# An Antibody Fv on the Basic Helix of Molybdopterin Converting Factor Subunit 1

## The starting interface

The target was molybdopterin converting factor subunit 1, a small protein that carries sulfur during molybdenum cofactor biosynthesis. The binder was an antibody Fv, a paired heavy and light variable domain. Structures and outcomes alike were computed, not measured: each change in binding reflects how a structure prediction model rated that mutant's interface.

Target sequence: MKVRILYFARLRETLSIDEETIELPERTTVETLLGILKNRHQALRRLRFLVAVNAEYASPNRGLREGDVIALFPPVSGG

Starting binder, heavy then light chain: VH: EVQLQQSGTVLARPGASVKMSCEASGYTSTNVDIHWVKQRPGQGLEWIGAIFIPVGVTSYIQKFKGKAKLTAVTSTTSVYMELSSLTNEDSAVYYCTLNDADYDEEYWGQGTLVTVSA VL: EIVLTQSPVTLSVTPGDSVSLSCRASRDISEVLHWFQQTSHESPRLLIKYASELESGIPSRFSGSGSGTDFTLSINSVETEDFGMYFCQQVLTEPLTFGGGTKLEIK

Co-folded model of the target and the binder:
């Protein structure tokens, strides 16, 4: 299955990537995807961020589906 | 303690294929991948690609797409790299490394020497 | 593909000297750069993570600095065991790439 990853704000600036597409096995979870991303972009290990799947906050155990859009963005401090 | 054990020296002829192994033990993290690095005699290091262990997702530098193939056995911690259509340029030491994203740690195997000669 | 250029290619010194090795990236890679040492016929050993973080078990005579595109590995008072090859690696994003290496040799 294919999913789209979107990087916002400091994450996009540090990586110099707006988005990427990744082919994943069926039943890949958000947690597993984050592991893949942190190995492909080790800068993500040092950055704080939140994850949304199709504009909803997602638990680590949430299963991904074909065409899902995963957004990574920094937490809003102070507000 | 984390250990990476690689398979032994390979002598091959041009045009053949070779399959080498990397066995990882002693790690407890889930978010690990195995990277492969080439080093020709007296030369620098060249990243080939990686395989993410939990699900077998791979990535390769363009030069090695179609040349190298990474696979993992889901029931063990063994990873394999197959190199096809060997030439003299493939004569090198090939290292596997374990990269642990949970603890931000990296471990290196001892290397596998591949020699390609007629 | 991010290119890393190391200089000098070879550095000849006497034990006790202090040296600096340069790594320059073809684009801003923030601090996401590692340094490796390879002595004899052994596997590379990680010295410095994220430009400046000394790896556990590495002698304090090694240090790293820099961010963006210019990075430096420093060795204060070189010891005989330090002679060998030094490589920088960017791990900002795949494909991961290494510099061409600097050979540290005895004068």
């Amino acid at each position: 299955m294919k999913v789209r990853i979107l990087y916002f704000a400091r994450l996009r600036e540090t990586l110099s990537i707006d988005e990427e597409t990744i082919e994943l096995p069926e039943r890949t979870t958000v947690e597993t995807l984050l592991g893949i991303l942190k190995n492909r972009h080790q800068a993500l290990r040092r950055l704080r961020f939140l994850v949304a799947v199709n504009a909803e906050y997602a638990s680590p155990n949430r299963g991904l589906r074909e065409g899902d859009v995963i957004a990574l963005f920094p937490p809003v401090s102070g507000g | 303690e984390v250990q990476l054990q690689q398979s032994g020296t390979v002598l091959a002829r041009p045009g053949a294929s070779v399959k080498m192994s990397c066995e990882a033990s002693g790690y407890t993290s889930t978010n690990v991948d195995i990277h492969w690095v080439k080093q020709r005699p007296g030369q620098g290091l060249e990243w080939i690609g990686a395989i993410f262990i939990p699900v077998g997702v791979t990535s390769y530098i363009q030069k090695f797409k179609g040349k190298a193939k990474l696979t993992a056995v889901t029931s063990t911690t063994s990873v394999y790299m197959e190199l096809s259509s060997l030439t003299n340029e493939d004569s090198a030491v090939y290292y596997c490394t374990l990269n642990d994203a949970d603890y931000d740690e990296e471990y290196w195997g001892q290397g596998t020497l591949v020699t390609v000669s007629a | 593909e991010i290119v890393l250029t190391q200089s000098p290619v070879t550095l000849s010194v006497t034990p006790g000297d202090s040296v600096s090795l340069s790594c320059r990236a073809s684009r801003d890679i923030s601090e996401v750069l590692h340094w490796f040492q390879q002595t004899s016929h052994e596997s590379p050993r990680l010295l410095i993570k994220y430009a400046s973080e000394l790896e556990s078990g590495i002698p304090s005579r090694f240090s790293g600095s820099g961010s963006g595109t210019d990075f430096t590995l420093s060795i204060n008072s070189v010891e005989t065991e330090d002679f060998g090859m030094y490589f920088c690696q960017q791990v900002l994003t795949e494909p991961l790439t290494f510099g061409g290496g600097t050979k540290l040799e005895i004068k």

Binder residues carry the prefix H: or L:, and target residues have none. Numbering runs sequentially along each chain, so it differs from standard antibody schemes.

The modelled site centered on a target helix and the turn after it, from Glu31 to Leu47, with Thr14, Leu15, Ser16 and Pro25 at its edges. It was rich in positive charge, with Arg40, Arg45 and Arg46 all in contact with the binder. H:Asp104 and L:Glu53 formed salt bridges with Arg45 and Arg46, and L:Glu94 paired with Arg40. In heavy CDR2, H:Phe52, H:Val55 and H:Val57 covered a more hydrophobic patch around Pro25, Thr32, Gly35 and Ile36. Light CDR3 ran alongside Arg40, His41 and Gln42. This design was the first reference.

## Heavy CDR3 and light CDR1: the arginines and the Ser16 edge

The first mutant carried glutamate in place of H:Asp104, in heavy CDR3. Probably, this mutation left the binder holding the target just as tightly, and the reference was unchanged. The aspartate had formed a salt bridge with Arg45, whereas the longer glutamate formed one with neighboring Arg46. The likely reason for the even result is that the negative charge was kept, with an arginine still there to meet it.

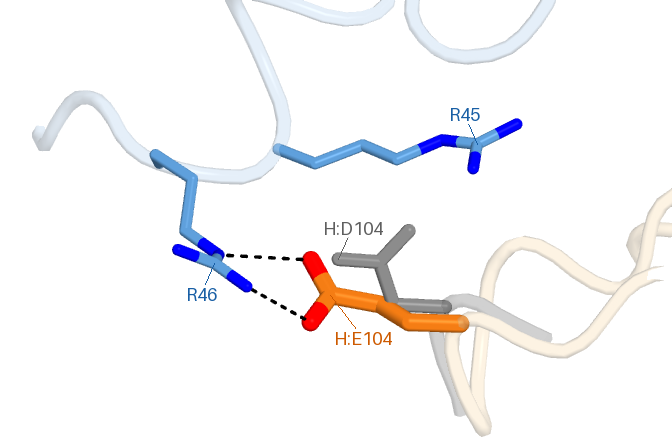
Glutamate (orange) in place of H:Asp104 (gray), with the target's Arg45 and Arg46 in blue. Only one of the repeated predictions is pictured each time, with dashes for its possible hydrogen bonds; the text follows the consensus of the predictions, so the two can differ.

The next mutant placed tryptophan in place of L:Arg27, in light CDR1. The mutation was predicted to leave the binder's hold on the target looser than the reference's, so it was not kept. The arginine had hydrogen-bonded to Ser16; the tryptophan only packed against it. New hydrogen bonds from L:His34 to Gln42 and from the backbone of L:Leu92 to His41 did not make up the difference. Losing a charged, strongly polar side chain beside a polar serine probably contributed.

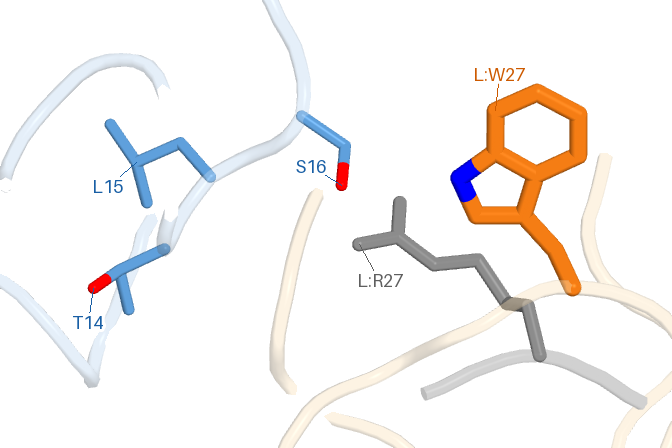
Tryptophan in place of L:Arg27, near Thr14, Leu15 and Ser16.

Attention returned to heavy CDR3, with tyrosine in place of H:Asp104. This mutant was likely to bind the target less avidly than the reference, which therefore stood. The salt bridge with Arg45 gave way to a hydrogen bond to that residue's backbone, plus packing on Arg45 and Arg46. Contacts were gained elsewhere too, including a salt bridge from L:Glu31 to Arg46. Tyrosine is neutral, so the plausible cost was the negative charge that both aspartate and glutamate supply.

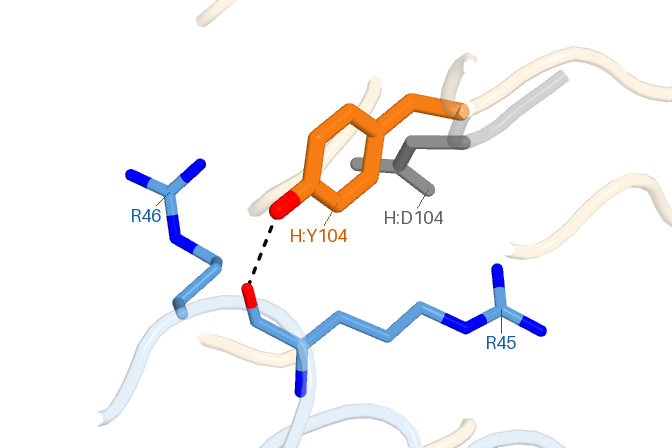
Tyrosine in place of H:Asp104, with Arg45 and Arg46.

## Heavy CDR2: the Gly35 and Ile36 patch

Isoleucine in place of H:Phe52 was examined next, in heavy CDR2. The predicted call was reduced binding, and the reference was retained. The phenylalanine had packed on Gly35 and Ile36, while the isoleucine reached only Ile36. H:Val55 also lost its packing on Pro25, though H:Asp33 gained a hydrogen bond to Asn39. These losses are in keeping with the result, but the contacts alone do not establish its cause.

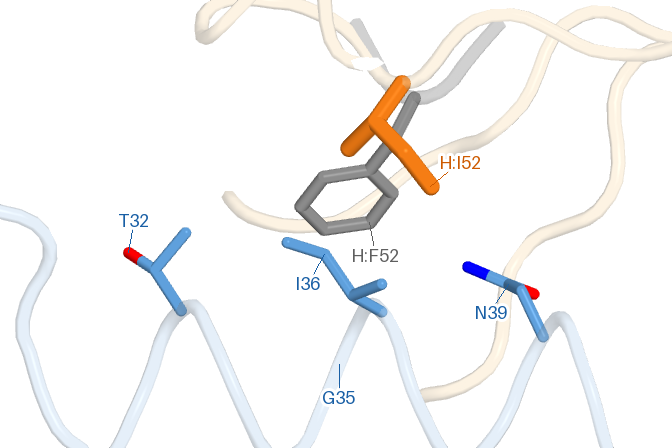
Isoleucine in place of H:Phe52, near Thr32, Gly35, Ile36 and Asn39.

Three positions along the same loop, proline was put in place of H:Val55. By the model's reckoning, this mutant was a weaker binder than the reference, and it was set aside. The proline packed on Pro25 and Thr32 just as the valine had, and H:Phe52 even gained packing on Thr32 and Asn39. The direct contacts therefore do not explain the drop. One possibility is that proline, which restricts the backbone, suited this loop poorly.

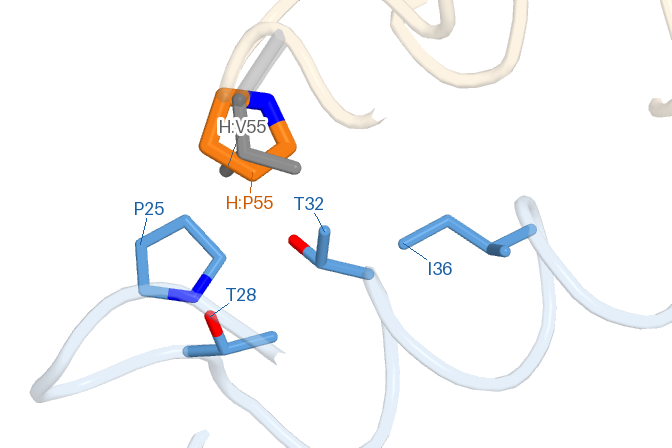
Proline in place of H:Val55, near Pro25, Thr28, Thr32 and Ile36.

The following mutant had serine in place of H:Phe52. Probably, this mutation left the binder holding the target about as tightly as before, and the reference did not change. Serine kept packing on Ile36 but lost Gly35. Around it, H:Asp33 gained a hydrogen bond to Asn39, H:Val57 packed on Leu24 and H:Ala101 packed on Arg45. Those gains may have offset the lost aromatic ring. Since the larger isoleucine fared worse here, side-chain size alone cannot account for this position.

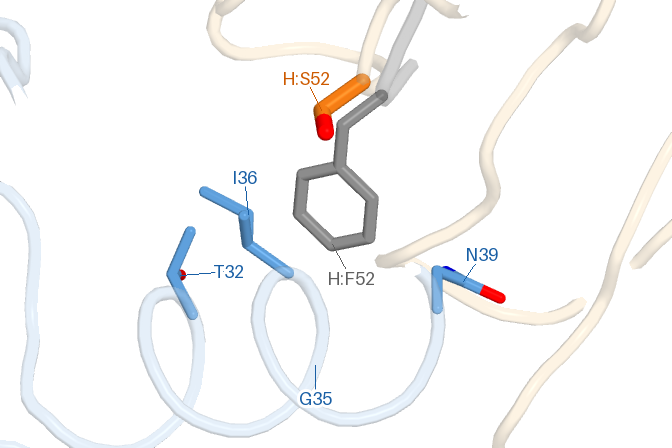
Serine in place of H:Phe52, near Thr32, Gly35, Ile36 and Asn39.

## Light CDR1 and heavy CDR3: around Ala43 and Gln42

In light CDR1, phenylalanine was introduced in place of L:Val32. The mutation was predicted to make the binder's hold on the target tighter than the reference's, and this mutant became the new reference. The valine had packed on Ala43 alone; the phenylalanine packed on both Ala43 and Arg46. H:Ala101 also came to pack on Arg45. A larger, aromatic side chain probably covered more of the surface, including the side chain of Arg46.

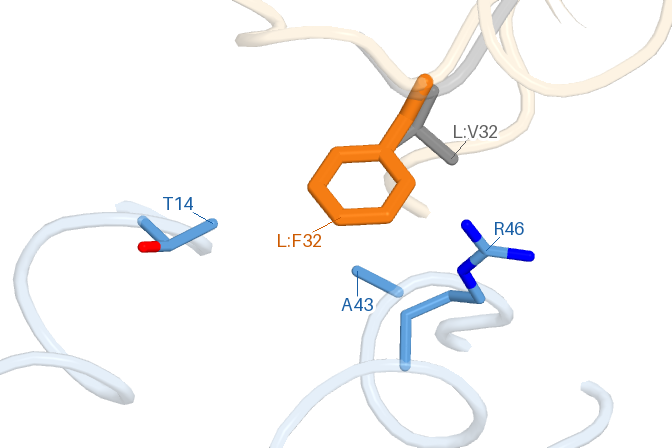
Phenylalanine in place of L:Val32, near Thr14, Ala43 and Arg46.

Arginine in place of H:Asn99, in heavy CDR3, was tried on that new background. This mutant was likely to bind the target less avidly than the reference, and it was not carried forward. The asparagine had hydrogen-bonded to Arg45, while the arginine hydrogen-bonded to Gln42 instead. L:Val91 gained a backbone hydrogen bond with Ala43 but lost its packing on Gln42. Adding positive charge to a site already crowded with arginines is the likeliest objection.

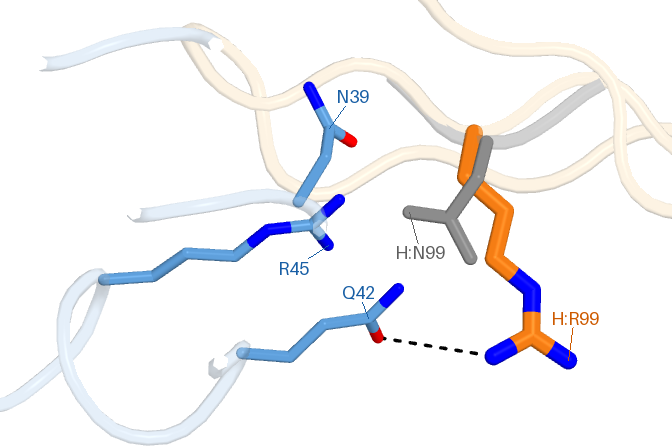
Arginine in place of H:Asn99, near Asn39, Gln42 and Arg45.

## Light CDR3 and heavy CDR2: the two flanks of the helix

Serine in place of L:Thr93, in light CDR3, was a small mutation. The predicted call was no real effect on binding, so the reference remained. Both residues hydrogen-bonded to His41 and packed on it. Serine lacks threonine's methyl group but keeps its hydroxyl, which is probably why the two were interchangeable.

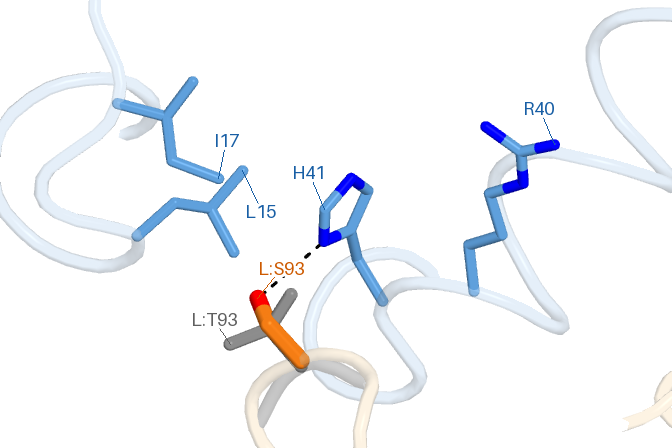
Serine in place of L:Thr93, near Leu15, Ile17, Arg40 and His41.

Across the interface in heavy CDR2, phenylalanine took the place of H:Val57. By the model's reckoning, this mutant was as good a binder as the reference, but no better, and it was not adopted. The valine had packed on Ile36; the phenylalanine kept that contact and added Ile22. Both side chains are hydrophobic, which fits this patch. Why the extra contact brought no gain is not clear from the model.

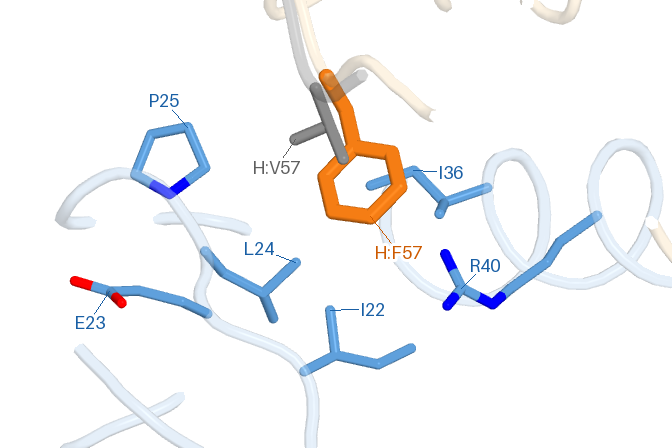
Phenylalanine in place of H:Val57, near Ile22, Glu23, Leu24, Pro25, Ile36 and Arg40.

Back in light CDR3, tyrosine was placed in place of L:Leu96. Probably, this mutation left the binder holding the target more tightly, and the mutant became the reference. The leucine had made only slight contact with Arg40 and Gln42. The tyrosine packed on Gln42 and hydrogen-bonded to the backbone of the stretch from Asn39 to Gln42. There were losses as well: H:Asn31 no longer packed on Gly35, and H:Asn99 no longer hydrogen-bonded to Arg45. The likely advantage was a side chain both aromatic and able to hydrogen-bond, where leucine could only pack.

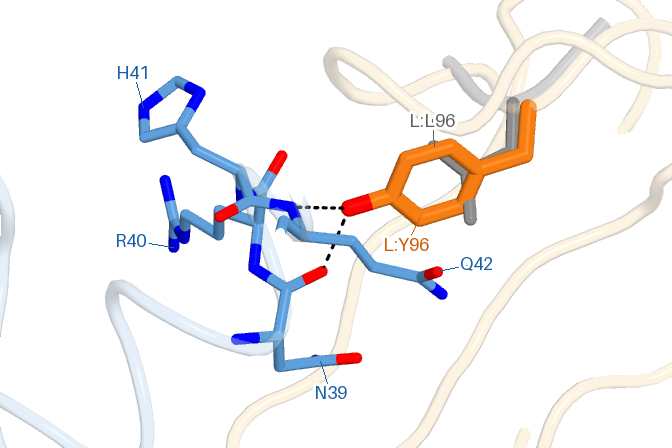
Tyrosine in place of L:Leu96, near Asn39, Arg40, His41 and Gln42.

The next mutant had methionine in place of L:Leu92. The mutation was predicted to leave the binder's hold on the target looser than the reference's, and the reference was kept. Backbone hydrogen bonds with Gln42 and Ala43 survived, but the leucine's packing on Thr14 and Leu15 vanished. L:Arg27 also lost its hydrogen bonds to Ser16 and to the backbone of Thr14. Poorer packing by the more flexible methionine is a reasonable inference.

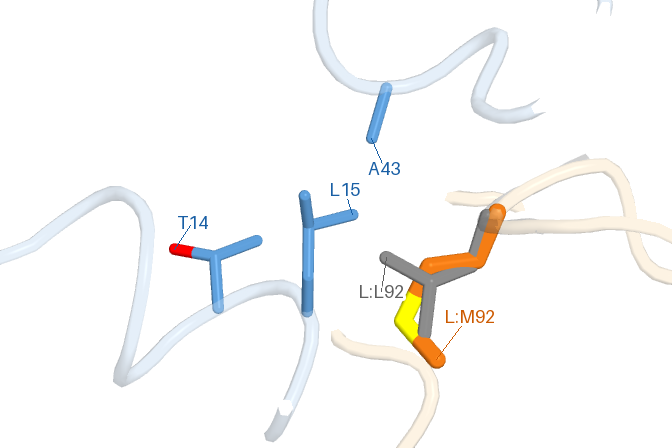
Methionine in place of L:Leu92, near Thr14, Leu15 and Ala43.

A third substitution at a familiar heavy CDR2 position put tyrosine in place of H:Phe52. This mutant was likely to bind the target about as well as the reference, which stayed in place. Both rings packed on Gly35 and Ile36. The two side chains differ only by a hydroxyl, and no new contact was seen for it, so an even result is unsurprising.

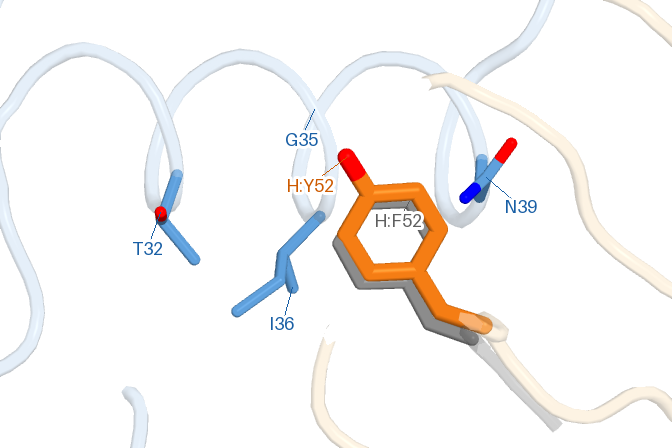
Tyrosine in place of H:Phe52, near Thr32, Gly35, Ile36 and Asn39.

## Light CDR3 and heavy CDR3: from Arg40 to Gly35

Proline in place of L:Val91 was then considered. The predicted call was reduced binding, and the mutation was dropped. Proline still packed on Gln42, and its backbone hydrogen-bonded with Ala43; H:Asn99 gained a hydrogen bond to Gln42. The listed contacts thus fail to explain the loss. Proline's restriction of the backbone may have disturbed a loop that relies on backbone contacts.

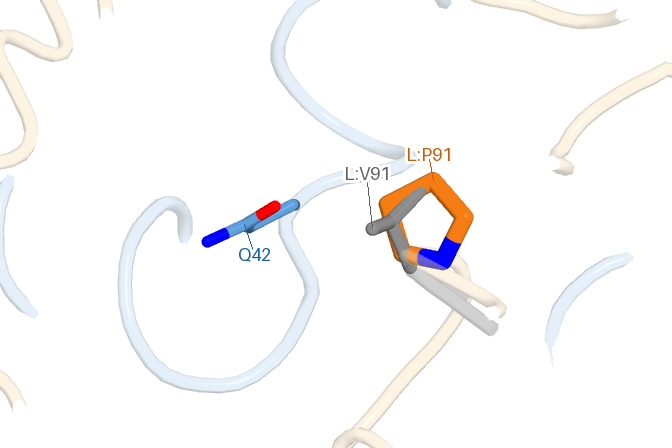
Proline in place of L:Val91, near Gln42.

Leucine was next put in place of L:Glu94. By the model's reckoning, this mutant was a far weaker binder than the reference, and it was rejected. Leucine kept both the packing on Arg40 and the backbone hydrogen bond with it. Elsewhere, L:Leu92 lost its backbone hydrogen bonds with Gln42 and Ala43, and H:Asp33 lost its hydrogen bond to Asn39. The probable key is charge: glutamate can balance the positive Arg40, and leucine cannot.

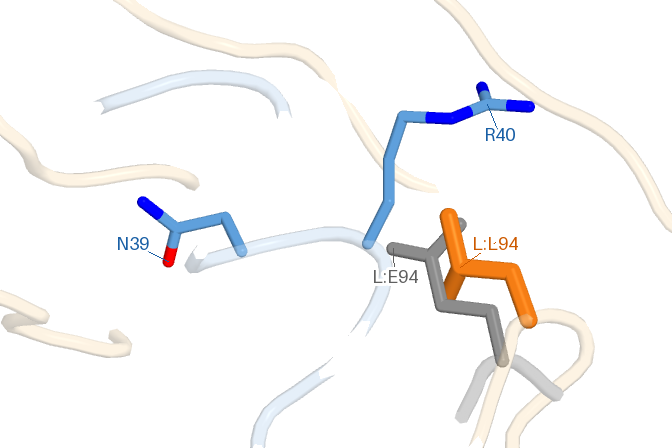
Leucine in place of L:Glu94, near Asn39 and Arg40.

In heavy CDR3, glutamine was substituted in place of H:Ala101. Probably, this mutation left the binder holding the target more tightly, and the mutant became the reference. The alanine had packed on Arg45. The glutamine kept that contact, packed on Gly35 and hydrogen-bonded to Gly35's backbone. In exchange, H:Asp33 and H:His35 lost their hydrogen bonds to Asn39. A longer, polar side chain probably reached a part of the helix that alanine could not.

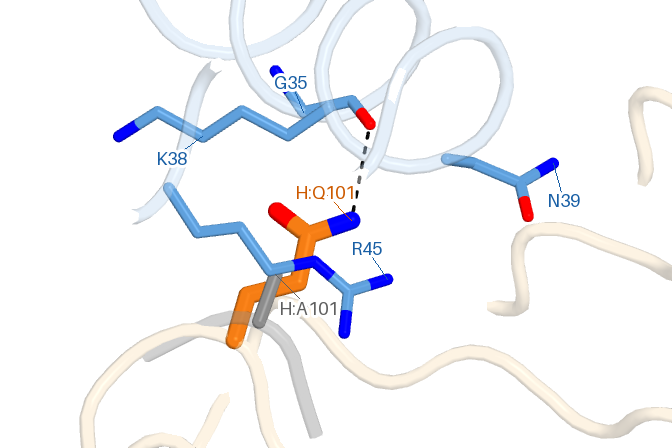
Glutamine in place of H:Ala101, near Gly35, Lys38, Asn39 and Arg45.

## The assembled interface

That last mutant was the best design overall. It combined phenylalanine at L:32, tyrosine at L:96 and glutamine at H:101, and was predicted to bind far better than the starting design. In its model, H:Asp33 formed a salt bridge with Arg45, and H:Asp104 formed one with Arg46.

Final binder, heavy then light chain: VH: EVQLQQSGTVLARPGASVKMSCEASGYTSTNVDIHWVKQRPGQGLEWIGAIFIPVGVTSYIQKFKGKAKLTAVTSTTSVYMELSSLTNEDSAVYYCTLNDQDYDEEYWGQGTLVTVSA VL: EIVLTQSPVTLSVTPGDSVSLSCRASRDISEFLHWFQQTSHESPRLLIKYASELESGIPSRFSGSGSGTDFTLSINSVETEDFGMYFCQQVLTEPYTFGGGTKLEIK

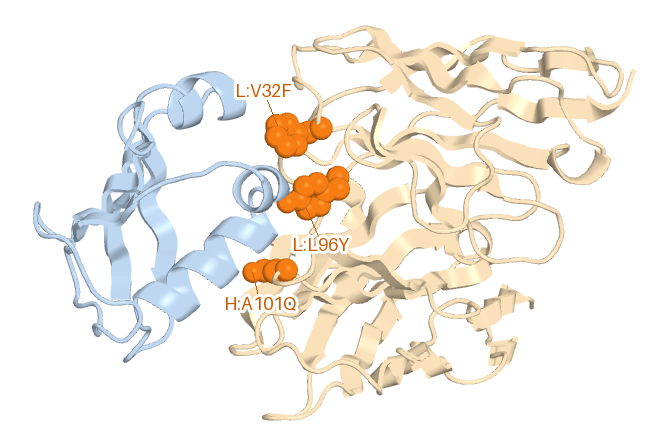
The whole final complex, with the target in pale blue, the binder in pale orange and the side chains that differ from the start as orange spheres.

## What this target wants from a binder

The predictions favor a binder that answers the target's arginines with negative charge. At H:104 either acid served, while neutral tyrosine did worse. At L:94 glutamate was strongly preferred to leucine. Arginine at H:99 was unfavorable, probably because it added positive charge to a basic site.

They also favor side chains that extend contact along the helix. Phenylalanine at L:32 improved on valine, tyrosine at L:96 on leucine, and glutamine at H:101 on alanine. The last two could hydrogen-bond to the target's backbone as well as pack. Each was accompanied by shifts elsewhere, so the new side chain may not deserve all the credit.

At the Thr14 to Ser16 edge, arginine was preferred to tryptophan at L:27, and leucine to methionine at L:92. At L:93, threonine and serine were equivalent, consistent with a role for the shared hydroxyl.

Heavy CDR2 was more tolerant. Valine and phenylalanine were equivalent at H:57. At H:52, phenylalanine, tyrosine and serine ranked alike while isoleucine fell behind, a pattern that supports no simple rule. Proline is best avoided at H:55 and L:91, where it was predicted to weaken binding even though the direct packing remained.